Nanobody design against a UTRA domain-containing protein

A phenylalanine, set in a loop between a strand and a helix, marked the binding site on this UTRA domain-containing protein from Streptosporangiales. Every structure and every effect on binding described here came from computation, and none was measured.

Target sequence: MSGWQHSAPLPPAWPPDRFEVRSTRPIPDGAAADRYHFPQTAREAATRLRDVRFATQIQVVRIEDGATLFDLVAGVEVPLEHW

Starting nanobody sequence: QVQLVETGGGLVQAGGSLRLSCAASGNISSRAIMGWYRQAPGKQRELVAAIFSSGSTEYADSVQGRFTISRDNAKNAVYLQMNSLTPEDTAVYFCNAEVFESPRSPRLQDYWGQGTQVTVSS

Computed backbone of the complex, before any changes:
């Protein structure tokens, strides 16, 4: 036992979010943003929105530097290994 | 509702090995991102290893080559084989599962186990 203040349960939101998926979706959701830690998870989220034709715009942005990694309308698609 | 139960922790000498197991309730292993995290006293929790639904894996630099994550979808379980253990590996190890809430939702639901202690003596 470390003598530190103990938290149970585990802290939420660890590890920190690194990617934001922005989308324009049908009402009531409208414009929405969802955050993820892993690039694989962010890509899957964007893919789900695209494949079911749920959103008219989807953009994935890296939070650290603001880089656009995916943009449905503009046709930007950075390879996952560079996310 | 998903519950994760870790087993396999304990006390081991430096250079030794342990295998952690995480049993998940529900049929979640094949469609979840499964991971092992650890937290040492006075430190932030850190990712140790993850296995994605595709089967690809990711490891922390400090454990690369020594630890192996694997999944058995028939048993709805994930494992962490830990070899060449050092005292710096001493921590509580937590199993994590991340699952999309529904086919149309980008929202993740996180599930955490209660943790299992690993202590590596020199």
């Amino acid at each position: 036992m470390s003598g530190w203040q103990h938290s149970a349960p585990l802290p939420p939101a660890w590890p920190p979010d690194r990617f934001e998926v922005r989308s324009t979706r049908p009402i009531p959701d409208g414009a929405a943003a969802d955050r993820y830690h892993f690039p694989q998870t962010a890509r899957e989220a964007a893919t789900r929105l695209r494949d079911v034709r749920f959103a008219t715009q989807i953009q994935v942005v890296r939070i650290e530097d603001g880089a656009t990694l995916f943009d449905l309308v503009a046709g930007v698609e950075v390879p996952l290994e560079h996310w | 509702q998903v519950q994760l139960v870790e087993t396999g922790g304990g006390l081991v000498q430096a250079g030794g090995s342990l295998r952690l197991s995480c049993a998940a309730s529900g049929n979640i292993s094949s469609r979840a991102i499964m991971g092992w995290y650890r937290q040492a006293p006075g430190k932030q929790r850190e990712l140790v290893a993850a296995i994605f639904s595709s089967g690809s894996t990711e490891y922390a630099d400090s454990v690369q080559g020594r630890f192996t994550i694997s999944r058995d979808n028939a048993k709805n379980a994930v494992y962490l084989q830990m070899n060449s253990l050092t005292p710096e590996d001493t921590a509580v190890y937590f199993c994590n599962a991340e699952v999309f809430e529904s086919p149309r939702s980008p929202r993740l639901q996180d599930y955490w186990g209660q943790g299992t202690q690993v202590t590596v003596s020199s």

Numbering runs sequentially along each chain, without an antibody scheme. That phenylalanine, the target's Phe38, lay against the binder's framework Leu47 and its CDR2 residues Ala50 and Phe52. The binder's CDR3 loop covered the target's helix from Thr41 to Val52 and reached the strand bearing Asp34 and Tyr36. To one side, framework residues Arg45 and Tyr37 met the target's Trp14 and Pro15.

The first variant carried F100Y in CDR3, where Phe100 had rested on the target's helix at Thr41, Glu44, Ala45 and Arg48. After this mutation, the binder was predicted to bind more loosely. The tyrosine kept the other helix contacts and hydrogen bonded to the Thr41 backbone. That bond may not have repaid the cost of taking a hydroxyl out of water.

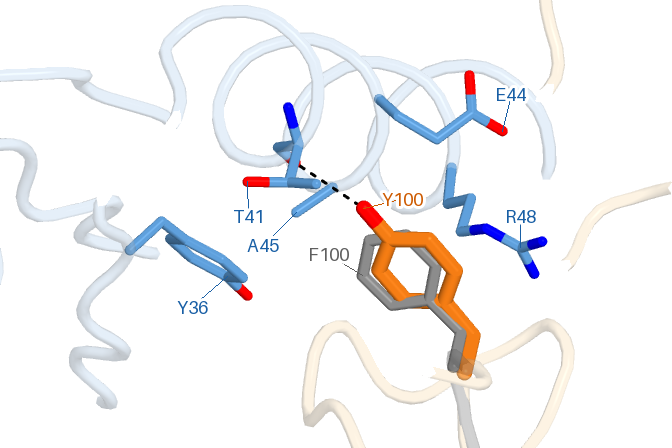
F100Y is shown with the old side chain in gray, the new in orange, and target residues including Thr41, Glu44 and Arg48 in blue. In every panel, a dashed line is a polar contact in that particular model; a bond that most other predictions lack is treated as absent in the text.

S30R/R31L/R104I/D110P changed CDR1 and CDR3 together. Of the old residues, only Arg104 had a steady contact, with the target's Val52. Grafting these mutations onto the starting design improved its modelled grip, and the variant became the best design so far. Ile104 lay against the target's Phe54, and Arg30 against the target's Arg48 despite their like charges. The binder's Ser53 and Glu58 gained hydrogen bonds to the target's Glu44 and Gln40, while its Ser102 lost a backbone bond to Arg48. Pairing isoleucine with an aromatic ring plausibly helped, but no mutation was tested alone.

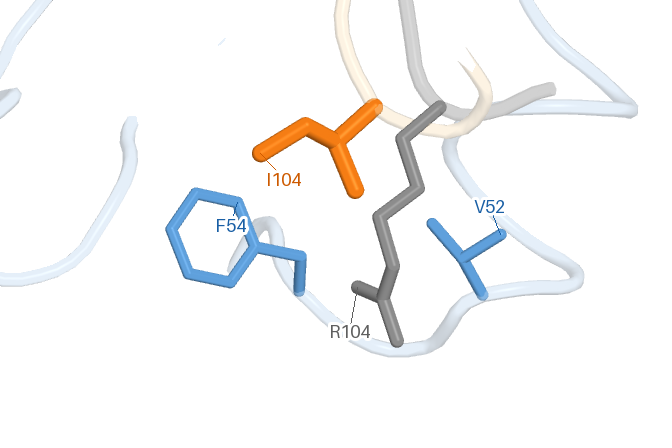
R104I is shown with the target's Val52 and Phe54.

F100Y was tried on this new background, where Phe100 touched the target's Glu44, Ala45 and Arg48. With tyrosine swapped in, the design ended up a weaker predicted binder. Tyr100 formed hydrogen bonds to Glu44 and the backbone of the target's Thr41, so added polar bonds again seemed to bring no net benefit.

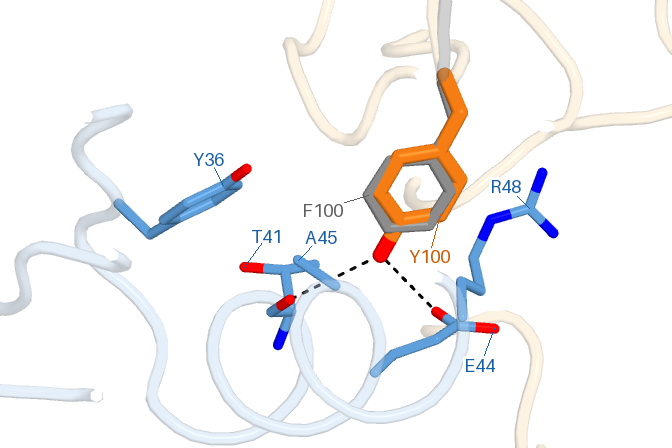
F100Y is shown among the target's Thr41, Glu44, Ala45 and Arg48.

A32N/F52R/F100W/R107S spanned all three CDRs. Phe52 had lain against the target's Phe38 and Gln40, and Phe100 on the helix, while Ala32 and Arg107 only grazed the helix and strand, respectively. In the presence of these mutations, computed binding appeared greatly diminished. The binder could not be placed reliably, so its new contacts were unknown. A charge beside Phe38 or a larger ring on the helix could each have contributed.

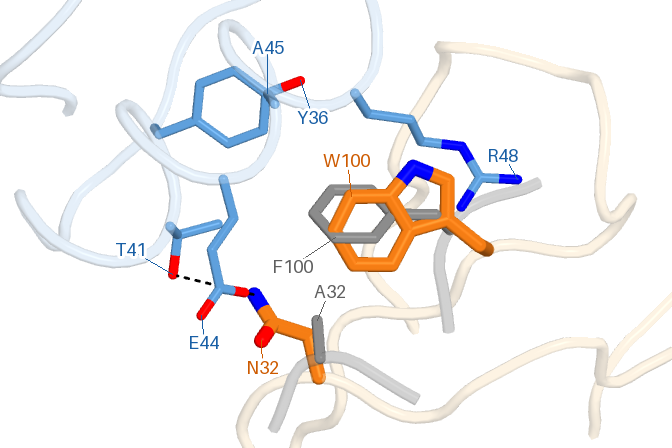
F100W and A32N are shown near the target's Thr41, Glu44 and Arg48.

F52Y added only a hydroxyl to the CDR2 ring that touched the target's Phe38 and Gln40. It was expected to weaken the complex severely. No dependable arrangement emerged to explain the loss, though so large an effect suggested that this spot accommodated a hydroxyl at the ring's tip poorly.

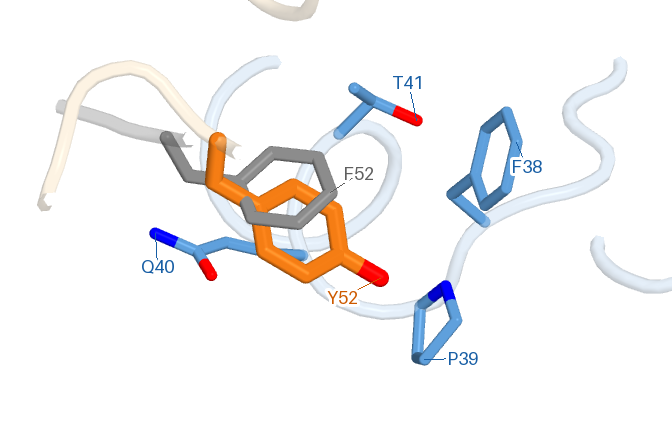
F52Y is shown beside the target's Phe38, Pro39, Gln40 and Thr41.

R30K/F52N/F100H/L108V replaced both interface phenylalanines, along with Arg30 beside the target's Arg48 and Leu108 on the target's Tyr36. After these mutations, the binder was predicted to bind far more loosely. Its position on the target was uncertain. Smaller or more polar side chains probably removed useful hydrophobic surface, though their effects could not be separated.

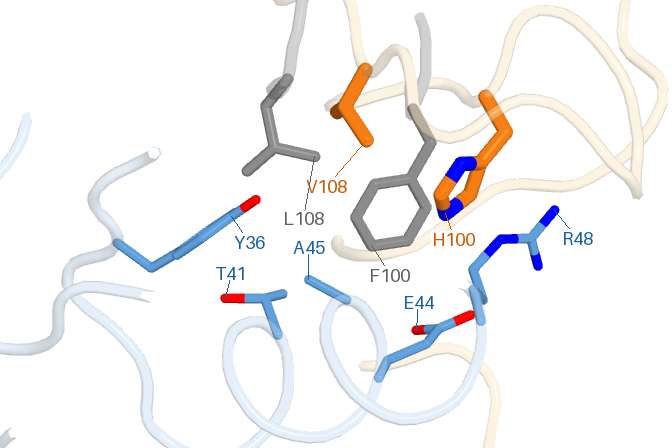
F100H and L108V, laid onto the earlier design's pose, are shown with the target's Tyr36, Thr41, Glu44 and Arg48.

In A32K/E98G/P106I/P110S, the most engaged old residue was Pro106, which touched the target's Ala45 and Leu49 and made a backbone hydrogen bond to Tyr36. Ala32 skimmed the helix, Glu98 brushed the target's Trp14, and Pro110 had no lasting contact. Grafting the set onto the best design so far loosened its modelled grip. Ile106 kept the proline's contacts, and Lys32 formed a salt bridge with the target's Glu44 but sat near the positive Arg48. The binder shifted and lost the hydrogen bonds from its Ser53 and Glu58, which may have outweighed the gains.

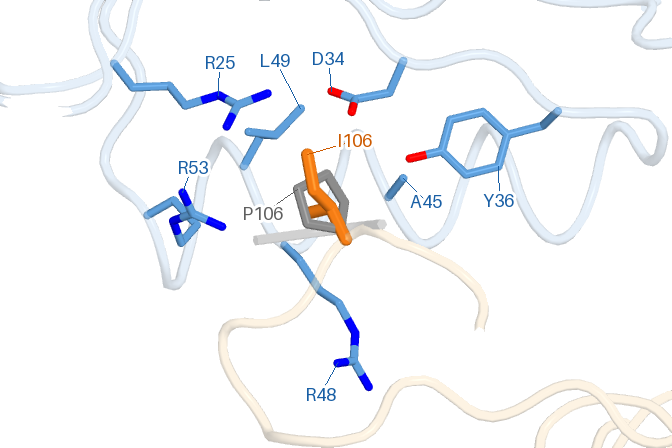
P106I is shown with the target's Asp34, Tyr36, Ala45 and Leu49.

P103Y replaced a CDR3 proline that only brushed the target's Val52. With tyrosine swapped in, predicted binding ended up about level with the best design so far, and the mutation was not kept. The ring merely skimmed the target's Arg48 and Val52, apparently too peripheral to matter.

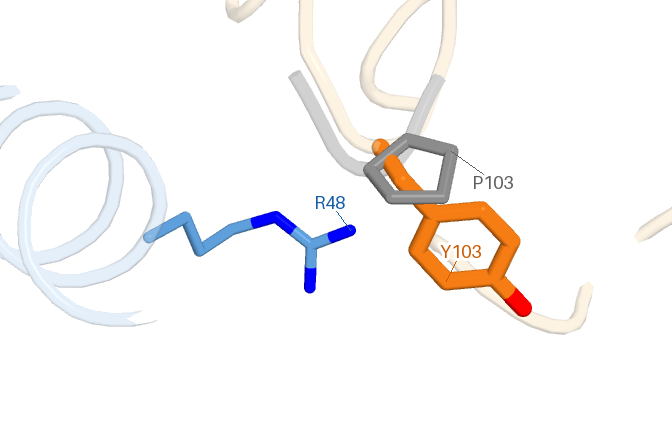
P103Y is shown near the target's Arg48.

I33L moved the branch point of a CDR1 side chain that touched the target's Phe38 and Thr41. In its presence, computed binding appeared enhanced, and this variant became the best design so far. Leu33 stayed on Phe38 and gave up Thr41. The contacts alone did not explain the gain, although leucine's shape may have fitted more comfortably beside the ring.

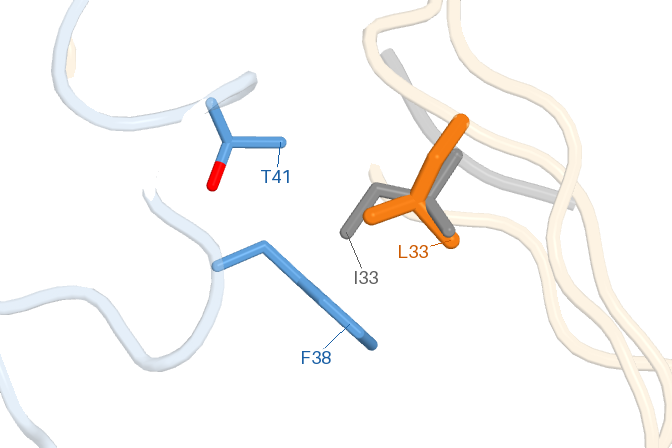
I33L is shown with the target's Phe38 and Thr41.

R107Y replaced a CDR3 arginine that now formed a salt bridge with the target's Asp34. The mutation was expected to weaken the complex greatly. Tyr107 made only glancing contact with the target's Asp34 and Tyr36, so it probably gave up a polar interaction without finding useful packing in return.

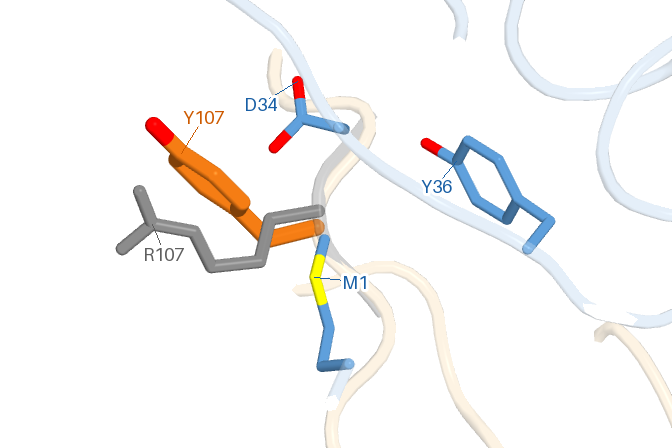
R107Y is shown beside the target's Asp34 and Tyr36.

F100K put a flexible, charged side chain where the ring had covered the target's Glu44, Ala45 and Arg48. After this mutation, the binder was predicted to bind much more loosely. Lys100 made a salt bridge with Glu44 but also approached Arg48. Repulsion and the loss of a flat packing surface likely cost more than the bridge supplied.

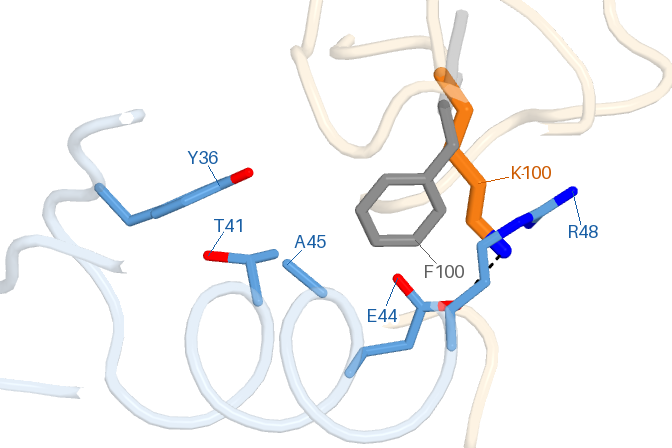
F100K is shown with the target's Glu44, Ala45 and Arg48.

F52G removed the CDR2 side chain that lay against the target's Phe38, Gln40 and Thr41. Grafting it onto the best design so far sharply loosened the modelled grip. No trustworthy placement was found. Glycine presumably left a gap beside Phe38 and may also have made the loop more flexible.

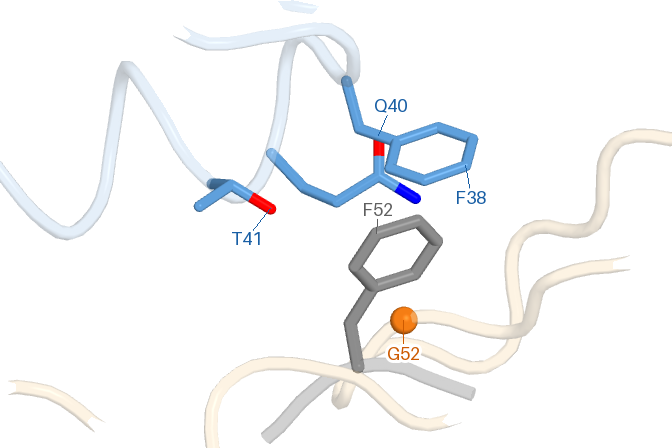
F52G is shown with the target's Phe38, Gln40 and Thr41.

A32M/L33S/F52L/S56A altered the same patch, where Leu33 and Phe52 touched the target's Phe38, and Ala32 and Ser56 lightly met the helix. With these swapped in, the design ended up a far weaker predicted binder. Met32 reached the target's Thr41 and Glu44, and Leu52 retained Phe38 and Gln40, but Ser33 scarcely reached Phe38 and the binder's Ser53 lost its bond to Glu44. Thinner packing around Phe38 was one plausible cause.

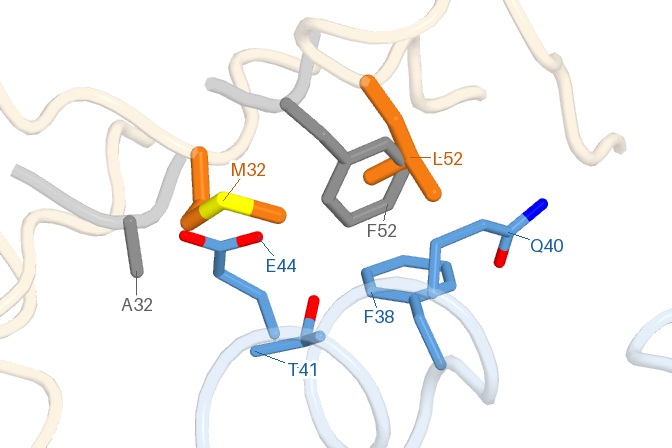
F52L and A32M are shown with the target's Phe38, Gln40, Thr41 and Glu44.

R107T exchanged the arginine paired with the target's Asp34 for a short, neutral residue. In its presence, computed binding appeared essentially unaffected, and Arg107 was retained. Thr107 hydrogen bonded to Asp34. Set beside the tyrosine result, this suggested that a well-placed polar partner mattered more here than a positive charge.

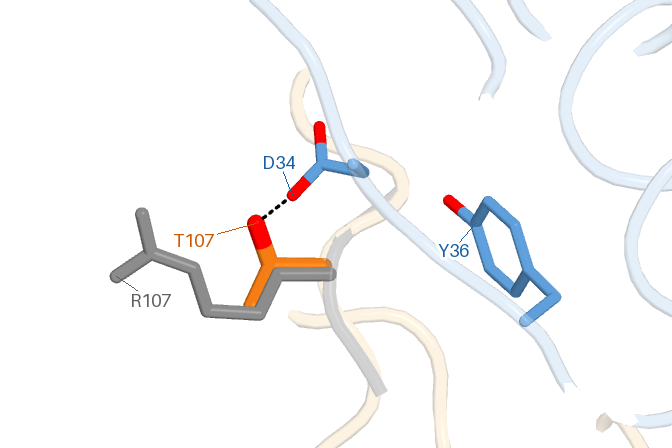
R107T is shown beside the target's Asp34 and Tyr36.

S56T/I104V/S105P/R107Q mainly changed CDR3. Ile104 had touched the target's Phe54 and made a backbone hydrogen bond to its Arg25, Arg107 had paired with the target's Asp34, and both serines were marginal. The set was expected to weaken the complex substantially. Val104 lost both interactions, Gln107 hardly reached Asp34, and Thr56 and Pro105 added no firm contact. Shorter side chains, or a loop reshaped by proline, could have been responsible.

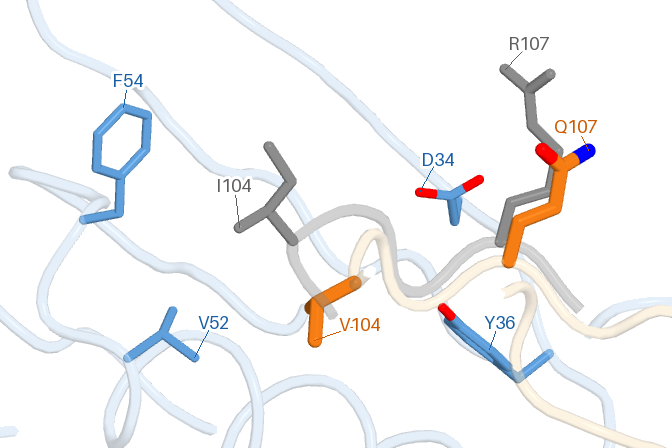
I104V and R107Q are shown with the target's Asp34, Tyr36, Val52 and Phe54.

F100A cut the ring lying on the target's Glu44, Ala45 and Arg48 back to a methyl group. After this mutation, the binder was predicted to bind far more loosely. Ala100 only grazed Arg48 and the binder shifted, suggesting that the ring both covered the helix and helped hold the nanobody in position.

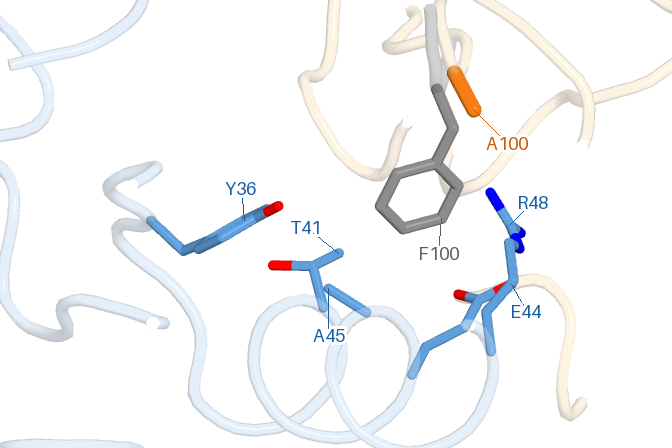
F100A is shown near the target's Glu44, Ala45 and Arg48.

F52H/I104F/P106L/L108R replaced residues whose target contacts included Phe38, Phe54, Leu49 and Tyr36, respectively. With these swapped in, the design ended up a much weaker predicted binder. Yet His52 hydrogen bonded to the target's Gln40, Phe104 and Leu106 reached more hydrophobic surface, and Arg108 formed a salt bridge with the target's Asp34. These contacts did not account for the loss, though burying polar groups at binder positions 52 and 108 may have been costly.

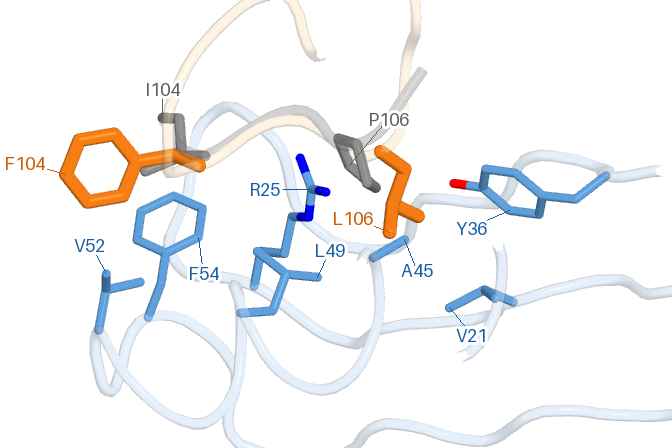
P106L and I104F are shown with the target's Val21, Leu49, Val52 and Phe54.

R30N/F52W/F100Y/P110L changed the rings on the target's Phe38 and helix, plus Arg30 and Pro110, which brushed the target's Arg48 and Trp14. In the presence of these mutations, computed binding appeared diminished. Both new rings kept most of their packing. Trp52 and Tyr100 hydrogen bonded to the target's Thr41, Tyr100 also to Glu44, and Asn30 to Arg48, while Leu110 made no steady contact. The bonds may not have offset the added bulk and polarity, but no single cause could be assigned.

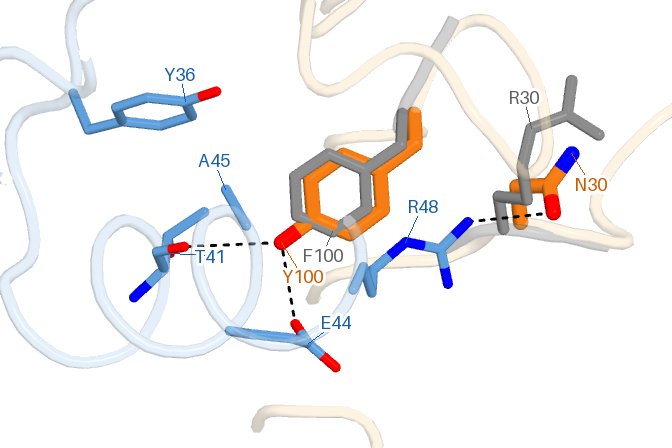
F100Y and R30N are shown with the target's Thr41, Glu44 and Arg48.

F100Y was then tested alone on the Leu33 background, with Phe100 still on the target's Glu44, Ala45 and Arg48. It was expected to leave the complex about unchanged, and was not kept. Tyr100 preserved those contacts and bonded to the backbone of the target's Thr41. The contacts did not reveal why it was tolerated this time, but the hydroxyl's cost seemed to depend on its surroundings.

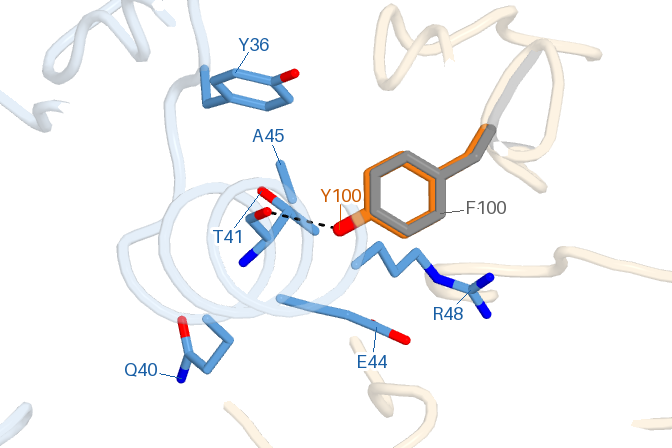
F100Y is shown among the target's Tyr36, Thr41, Glu44, Ala45 and Arg48.

The best design overall carried S30R/R31L/I33L/R104I/D110P. It was predicted to bind far better than the starting nanobody, with moderate confidence in the modelled interface.

Final sequence: QVQLVETGGGLVQAGGSLRLSCAASGNISRLALMGWYRQAPGKQRELVAAIFSSGSTEYADSVQGRFTISRDNAKNAVYLQMNSLTPEDTAVYFCNAEVFESPISPRLQPYWGQGTQVTVSS

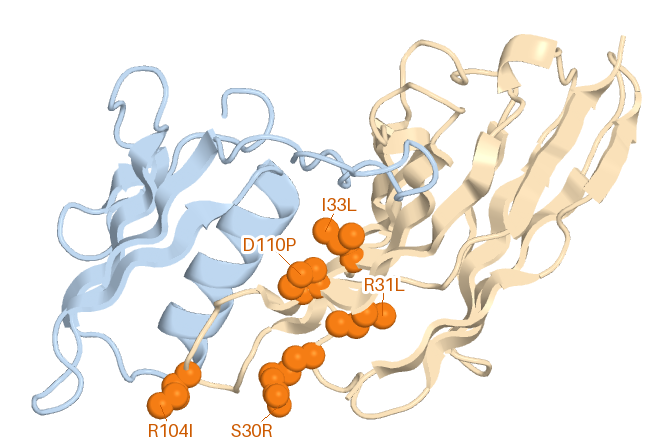
The final complex is shown with the target in pale blue, the binder in pale orange, and side chains that differ from the start as orange spheres.

The predictions favored a binder built around two phenylalanines, Phe52 against the target's Phe38 and Phe100 across the helix at Glu44, Ala45 and Arg48. Every variant that replaced Phe52 fared worse, and at position 100 tyrosine at best drew level. Leucine was preferred to isoleucine at binder position 33, and position 107 called for a polar partner to the target's Asp34, either arginine or threonine. The favored CDR3 also placed Ile104 on the target's Phe54, Pro106 on Ala45 and Leu49, and Leu108 on Tyr36, although these binder positions were changed only in combinations. Hydrogen bonds from the binder's Ser53 and Glu58, and framework contacts around the target's Trp14, completed the interface.

The predictions argued against shrinking either central ring, placing tyrosine at binder position 52 or 107, or offering lysine to the target's Glu44 with Arg48 so close by. They favored keeping well-fitted nonpolar packing over trading it for extra hydrogen bonds or salt bridges.